# Side-chain changes in a nanobody against an archaeal carboxymuconolactone decarboxylase family protein

The target is a carboxymuconolactone decarboxylase family protein from Archaea.

Target sequence: MGELYDKEYKEGTKKFLDETKEAAEAYKQYQKALSDTSPFDKKTNELIMVAVSAALQCDYCIETHSKRAKLAGATDKEIAFAVHLAASVKHGATVSYGVKAL

Starting nanobody, numbered sequentially along the chain: QVQLVESGGGLVQAGDSLRLACAASGITSNLRYMGWFRQAPGKEREYIARIDILDDETYYADSVKGRYTISRDNAKNTAYLQMNSLKPEDTANYYCAAQDDYGGGDKEEDYDYWGQGTQVTVSS

Co-folded model of the target and the binder:
Amino acid sequence: MGELYDKEYKEGTKKFLDETKEAAEAYKQYQKALSDTSPFDKKTNELIMVAVSAALQCDYCIETHSKRAKLAGATDKEIAFAVHLAASVKHGATVSYGVKAL
Amino acid sequence: QVQLVESGGGLVQAGDSLRLACAASGITSNLRYMGWFRQAPGKEREYIARIDILDDETYYADSVKGRYTISRDNAKNTAYLQMNSLKPEDTANYYCAAQDDYGGGDKEEDYDYWGQGTQVTVSS
């Protein structure tokens, strides 16, 4: 698929945040604190975020975090592996839940 | 925090081209947009352009459309402003500015980080 971050989405996001400026600013500070204090390097952080994005099936999250991972030097192999780890967790979740059907 | 350092300003003649650079350093993990403002003598600071560093989408103020191009180099963590067909009216102090995620605006208040500015003077 093409761009998920089209102009309409970006404008809508800004309007949403402008209407909630105090909350938006607090969230920016939370994000800065995560980045400032993370024990992981930038690439590892973003690969974890890719795995979480895949597990949650968040289209915008996976687009953002895969791009940031690549900017931090992640290879296609590393990104695919992060997704496989998320898939492994989802497999376990599905099987564990599926025993209820027995 | 993010530090922004501009370079490439100077004295040029009308009709010349000039390329400004803005190098970002520090904790850049959440950066989303890099952009440029300018301030002519006696005037308020004016938005010029920005680039989304994740998808390279570019945005321009109407006053500079067609003459200026914003771009970036990911390997150098640097944004560029290419200015063509310069006029004396383009004389100003040019500031690099940047926004974290969820910014996307064209007003001074939308920008989280600022450089010190680089002077561009265009003579007749």

All structures and changes in binding described here are computational predictions, not measurements.

## 1. R32D + D100F

In the starting binder, the first baseline, Arg32 of CDR1 lies near the like-charged target Lys10, while Asp100 of CDR3 grazes target Lys28 and Lys32. Predicted binding by the variant surpasses that of the baseline, and both changes are kept.

Asp32 forms a salt bridge with target Arg68, and Phe100 rests against target Gln31, Lys32 and Ser35. Binder Asp52 and Leu54 also reach target Tyr5, although CDR1 gives up some hydrogen bonds. Relieved repulsion and added nonpolar contact may both contribute.

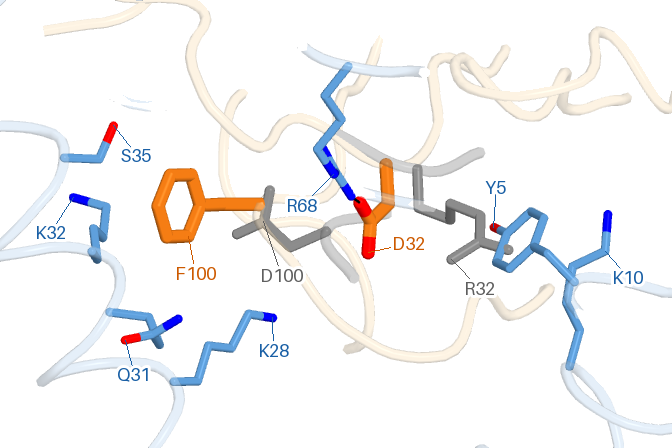
R32D and D100F near target Lys10, Gln31, Lys32, Ser35 and Arg68, with old side chains gray, new ones orange and target residues blue. In every panel, a dashed line is a polar contact in that particular model; a bond that most other predictions lack is treated as absent in the text.

## 2. N30I + D112W

Binder Asn30 (CDR1) only brushes target Ser35, Glu46 and Arg68, and Asp112 (CDR3) pairs with target Lys28. Following N30I + D112W, the binder is expected to bind about as tightly as the baseline, which stays in place.

Ile30 settles among target Lys42, Arg68, Leu71 and Ala72, and Trp112 covers target Lys28, Gln31 and Lys32. These gains may be offset by the loss of the Lys28 salt bridge and of that between binder Asp110 and target Lys14.

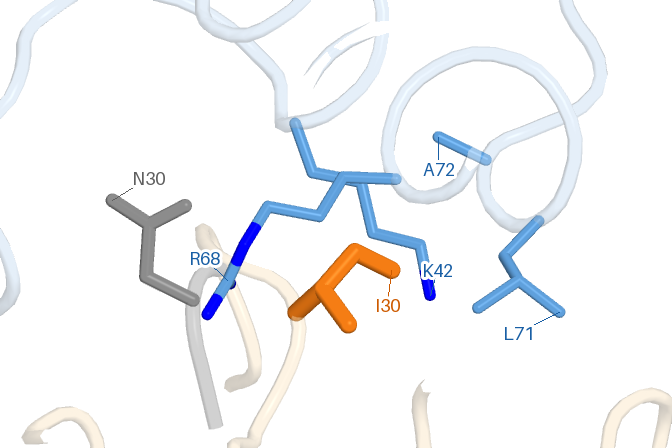
N30I with target Lys42, Arg68, Leu71 and Ala72, the old binder superposed on the new pose.

## 3. S29R + D112W

Binder Ser29 (CDR1) hydrogen-bonds through its backbone to target Ser35, and Asp112 again starts paired with target Lys28. The variant gains predicted affinity and becomes the baseline.

Arg29 hydrogen-bonds to target Gln31 and lies along Ser35 and Asn45, while the backbone of binder Thr28 bonds to Asn45. Trp112 makes the same contacts as in variant 2, so the difference between the variants probably lies in CDR1, where arginine offers both reach and a polar tip.

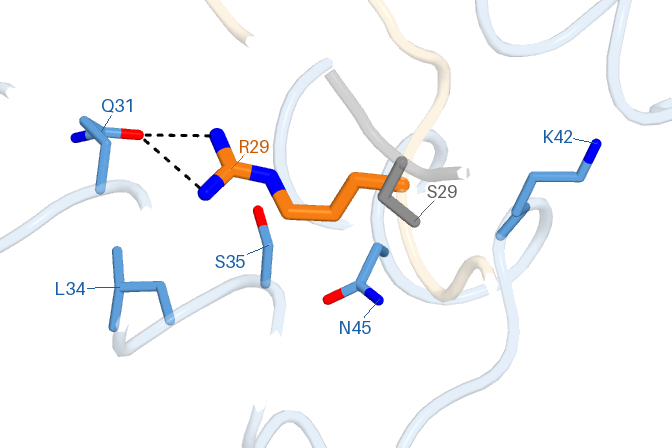
S29R with target Gln31, Ser35 and Asn45.

## 4. R29L + E57Y

Binder Arg29 holds target Gln31, Ser35 and Asn45, whereas Glu57 (CDR2) has only a marginal contact with target Lys10. Modelled binding by this variant trails far behind that of the baseline.

Leu29 touches target Leu34, Ser35 and Asn45 but cannot hydrogen-bond to Gln31. Tyr57 finds no stable partner, and binder Asp52 separates from target Tyr5. Lost polar contacts in either loop could account for the decline.

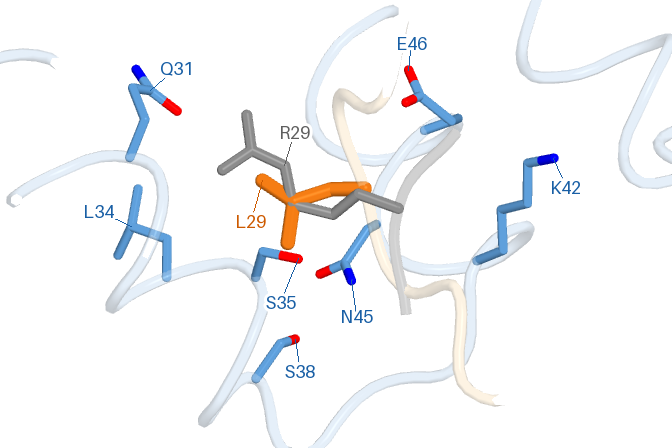
R29L with target Gln31, Leu34, Ser35 and Asn45.

## 5. N30I + Y33N

Both changes fall in CDR1, where Asn30 now hydrogen-bonds to target Arg68 and Tyr33 grazes target Lys10. With N30I + Y33N, the binder is predicted to bind more tightly, and this variant becomes the baseline.

Ile30 fits against target Arg68, Leu71 and Ala72, its backbone bonding to Glu46 and Arg68. Asn33 makes no lasting contact, and binder Asp110 regains target Lys14. Isoleucine plausibly suits this partly nonpolar patch, but it brought no net gain in variant 2, so the benefit may depend on Arg29 or Asn33.

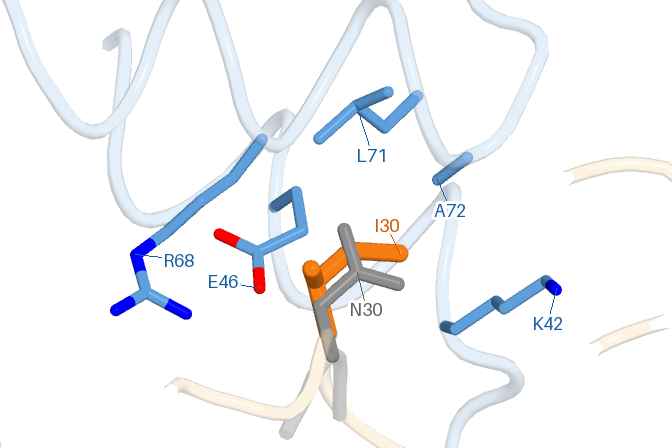
N30I with target Glu46, Arg68, Leu71 and Ala72.

## 6. I30N + W112D

These changes restore two starting residues, replacing binder Ile30, beside target Arg68, Leu71 and Ala72, and Trp112, over target Lys28, Gln31 and Lys32. The variant loses predicted affinity.

The pose shifts, Asn30 retains only Arg68, and binder Thr28 leaves target Ser35, Ser38 and Asn45. Asp112 recovers its salt bridge with Lys28, apparently too little to replace what the two nonpolar side chains provide together.

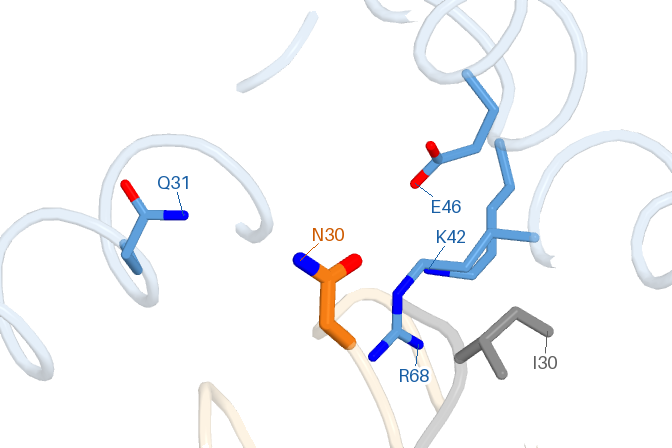
I30N with target Lys42, Glu46 and Arg68, the old binder superposed on the new pose.

## 7. D32Y + Y59D

Binder Asp32 pairs with target Arg68, and Tyr59 (CDR2) hydrogen-bonds to target Lys10. Computed binding by the variant falls short of that of the baseline.

Tyr32 leans on target Tyr5 and Lys10 instead, and Asp59 has no steady contact, although binder Glu57 now pairs with Lys10. Aromatic packing may be a poor substitute for the Arg68 salt bridge, and aspartate may be too short at position 59.

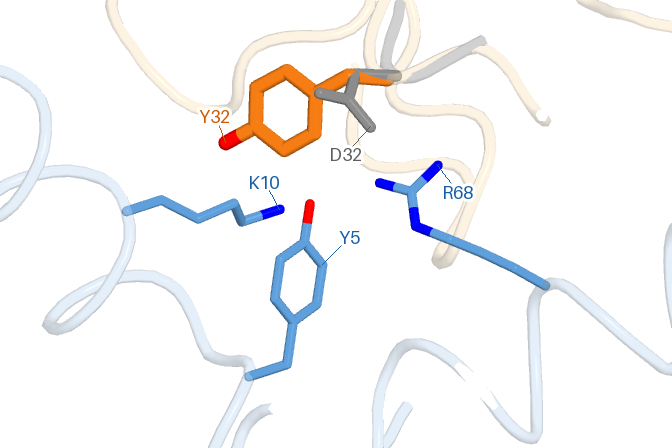
D32Y with target Tyr5, Lys10 and Arg68.

## 8. R29F + I30L

In this baseline, binder Arg29 hydrogen-bonds to target Gln31 and Ser35, while Ile30 engages target Glu46, Arg68, Leu71 and Ala72. After R29F + I30L, the binder is expected to bind far less tightly.

Phe29 meets target Leu34, Ser35, Asn45 and Met49 but forms no hydrogen bonds. Leu30 keeps Arg68 and Leu71 while losing Glu46 and Ala72. Hydrophobicity alone seems insufficient here, and polarity at 29 or branching at 30 may matter.

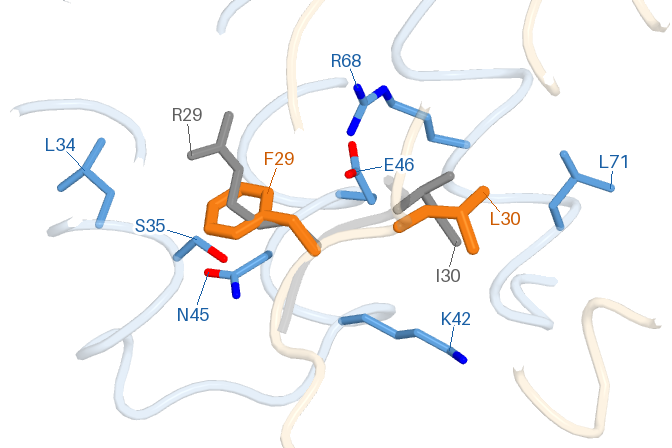
R29F and I30L with target Leu34, Ser35, Asn45, Arg68 and Leu71.

## 9. R29G + D110S

The changes remove binder Arg29, bonded to target Gln31 and Ser35, and Asp110 (CDR3), paired with target Lys14. The variant suffers a large loss of predicted affinity.

Gly29 scarcely reaches the target, Ser110 has no stable contact, and binder Ile30 loses its backbone bonds. Because variant 3 improved while losing the Lys14 salt bridge, a loosened CDR1 is the likelier cause, though neither change is isolated.

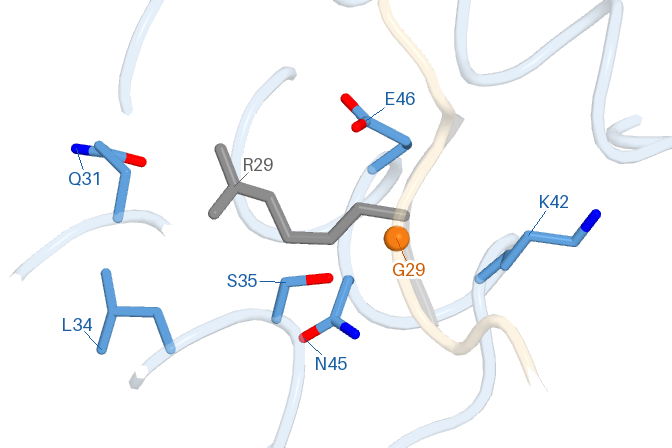
R29G with target Gln31, Ser35 and Lys42.

## 10. D52W + G104D

Binder Asp52 (CDR2) hydrogen-bonds to target Tyr5 and pairs with Lys10, while Gly104 (CDR3) grazes target Lys14. Predicted binding by the variant lies far below that of the baseline.

Trp52 touches Tyr5 and Lys10 without either polar interaction, and the backbone bonds of binder Ile30 disappear. Asp104 gains a salt bridge with Lys14, which apparently cannot make up for a bulky, uncharged ring in place of a compact acid.

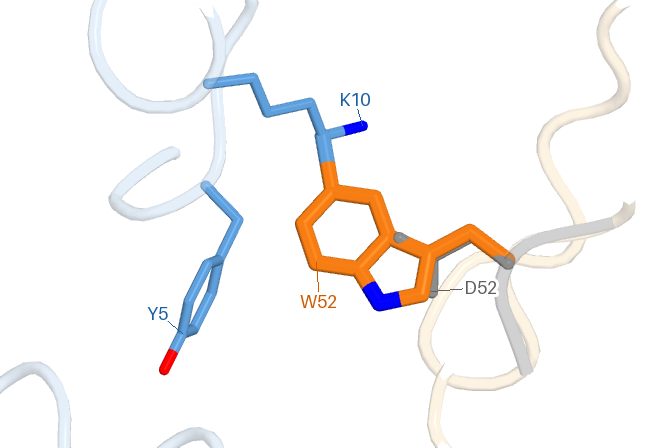
D52W with target Tyr5 and Lys10.

## 11. L54F + D101Y

Binder Leu54 (CDR2) nestles among target Tyr5, Thr64 and Arg68, and Asp101 (CDR3) just brushes target Leu17. Following these changes, the binder is modelled to bind much less tightly.

Phe54 exchanges Arg68 for target Lys67, and Tyr101 finds no lasting partner. The Ile30 bond to target Glu46 and the Asp110 pairing with target Lys14 also lapse. The ring may fit less well than leucine, or removing an acid may be costly beside this lysine-rich surface.

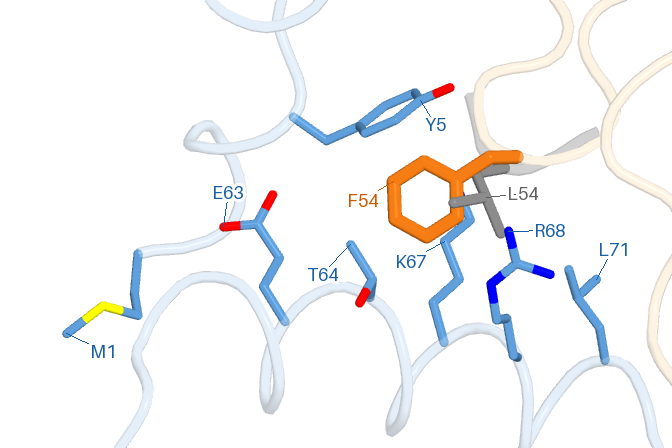
L54F with target Tyr5, Thr64, Lys67 and Arg68.

## 12. T28D + R29K

Binder Thr28 (CDR1) hydrogen-bonds to target Ser35 and Asn45 and touches Ser38, while Arg29 bonds to target Gln31 and Ser35. The variant has lower predicted affinity than the baseline.

Asp28 engages target Asp41 and the Lys42 backbone instead, and Lys29 touches Ser35 without hydrogen bonds. Positive charge alone thus fails to preserve arginine's contacts, and placing an acid beside Asp41 may add a penalty.

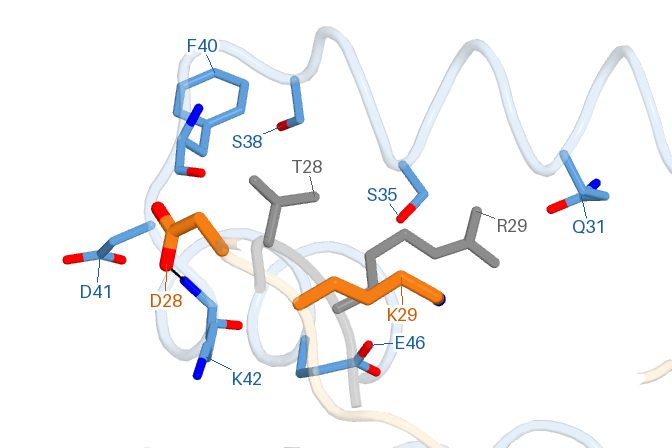
T28D and R29K with target Gln31, Ser35, Asp41 and Lys42.

## 13. L54M + D55T

In CDR2, Leu54 contacts target Tyr5, Thr64 and Arg68, and Asp55 touches Tyr5 and pairs with target Lys10. Computed binding by the variant is much weaker than that of the baseline.

Met54 keeps leucine's partners and adds target Lys67, but Thr55 hardly reaches Lys10, and binder Asp52 loses Tyr5. Although binder Glu57 picks up Lys10, disruption of the acidic pair at 52 and 55 is a plausible cause.

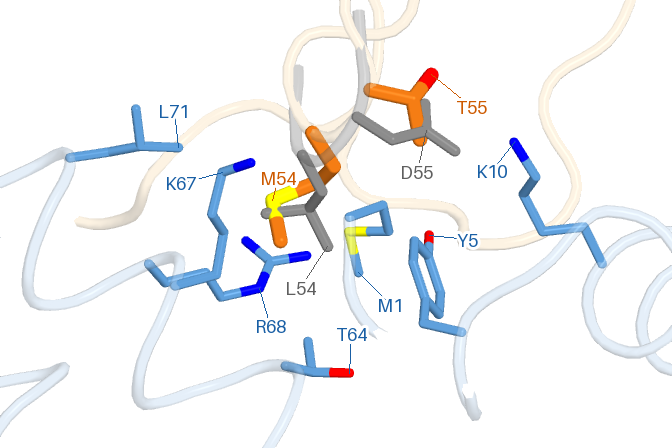
L54M and D55T with target Tyr5, Lys10, Thr64, Lys67 and Arg68.

## 14. I27T + R29L

Binder Ile27 (CDR1) lightly touches target Lys42, and Arg29 bonds to target Gln31 and Ser35. With I27T + R29L, the binder is expected to bind less tightly.

Thr27 gains a hydrogen bond to Lys42 as the binder's framework Asn77 loses its own. Leu29 lies against target Ser35 and Asn45 without arginine's hydrogen bonds. As in variant 4, their absence probably contributes.

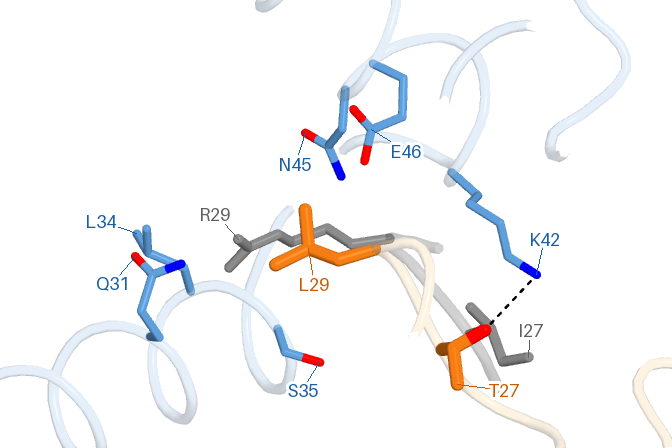
I27T and R29L with target Gln31, Ser35, Lys42 and Asn45.

## 15. T28S + D55E

Binder Thr28 engages target Ser35, Ser38 and Asn45, while Asp55 engages target Tyr5 and Lys10. The variant loses a great deal of predicted affinity.

No reliable pose emerges, so contacts cannot explain the result. Both changes are chemically conservative, which hints, uncertainly, that side-chain geometry matters at one or both positions.

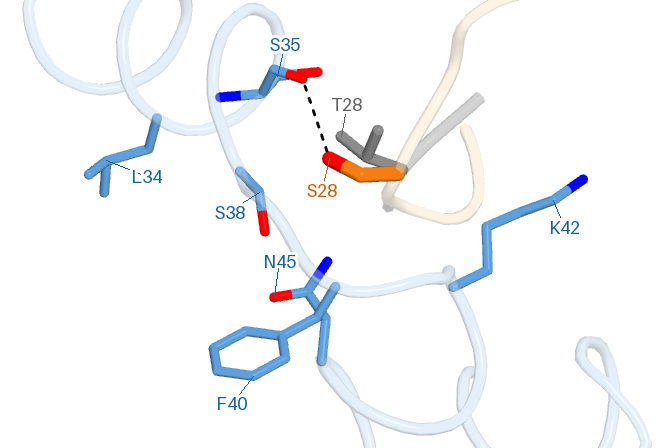
T28S with target Ser35, Ser38 and Asn45.

## 16. D52N + L54Q

Binder Asp52 bonds to target Tyr5 and Lys10, and Leu54 sits against target Tyr5, Thr64 and Arg68. Modelled binding by the variant falls far short of that of the baseline.

Asn52 makes no steady contact, Gln54 only skims the target, and binder Ile30 again loses its backbone bonds. The amides are close in size to the residues they replace, suggesting that charge at 52, nonpolar character at 54, or both are needed.

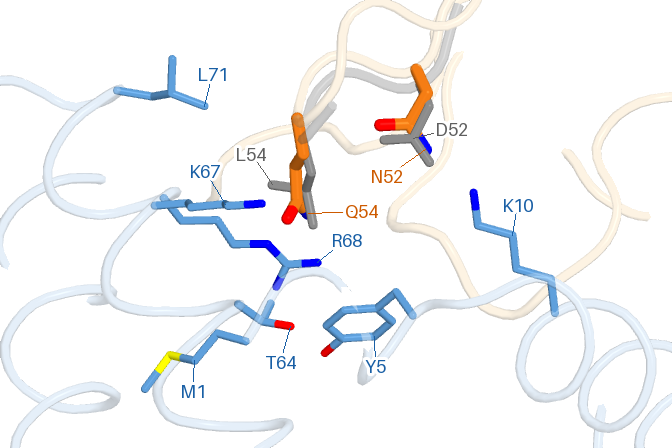
D52N and L54Q with target Tyr5, Lys10, Thr64, Lys67 and Arg68.

## The resulting design and the target's preferences

The best design is variant 5, carrying S29R + N30I + Y33N + R32D + D100F + D112W. Its predicted binding is far stronger than that of the starting nanobody, and its modelled interface is of moderate confidence.

Final sequence: QVQLVESGGGLVQAGDSLRLACAASGITRILDNMGWFRQAPGKEREYIARIDILDDETYYADSVKGRYTISRDNAKNTAYLQMNSLKPEDTANYYCAAQFDYGGGDKEEDYWYWGQGTQVTVSS

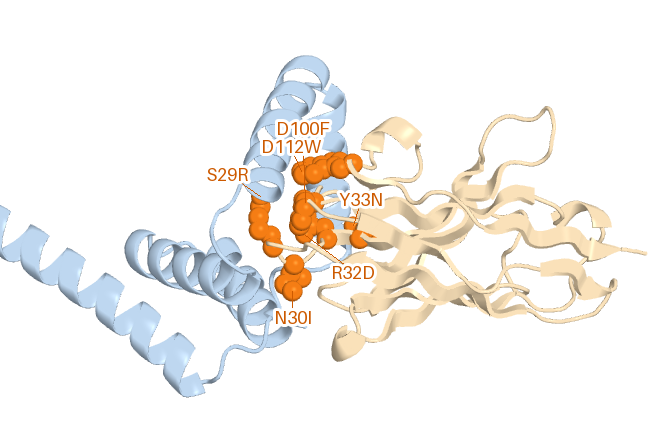
The final complex, with the target pale blue, the binder pale orange and side chains that differ from the start shown as orange spheres.

Because every variant combines two changes, preferences at single positions remain inferences. In CDR1, the predictions favor Thr28 beside target Ser35 and Ser38, Arg29 bonding to target Gln31 and Ser35, Ile30 against target Leu71 and Ala72, and Asp32 opposite target Arg68. In CDR2, they favor short acids at 52 and 55 facing target Tyr5 and Lys10, Tyr59 bonding to Lys10, and leucine at 54 between target Tyr5, Thr64 and Arg68. In CDR3, they favor aromatic residues at 100 and 112 along the target helix running from Lys28 to Ser35.

The predictions argue against replacing Arg29, even with lysine, against neutralizing the CDR2 acids, and against a ring or polar side chain at 54. Variants that disturb these positions fare worse even when they gain new packing or salt bridges elsewhere.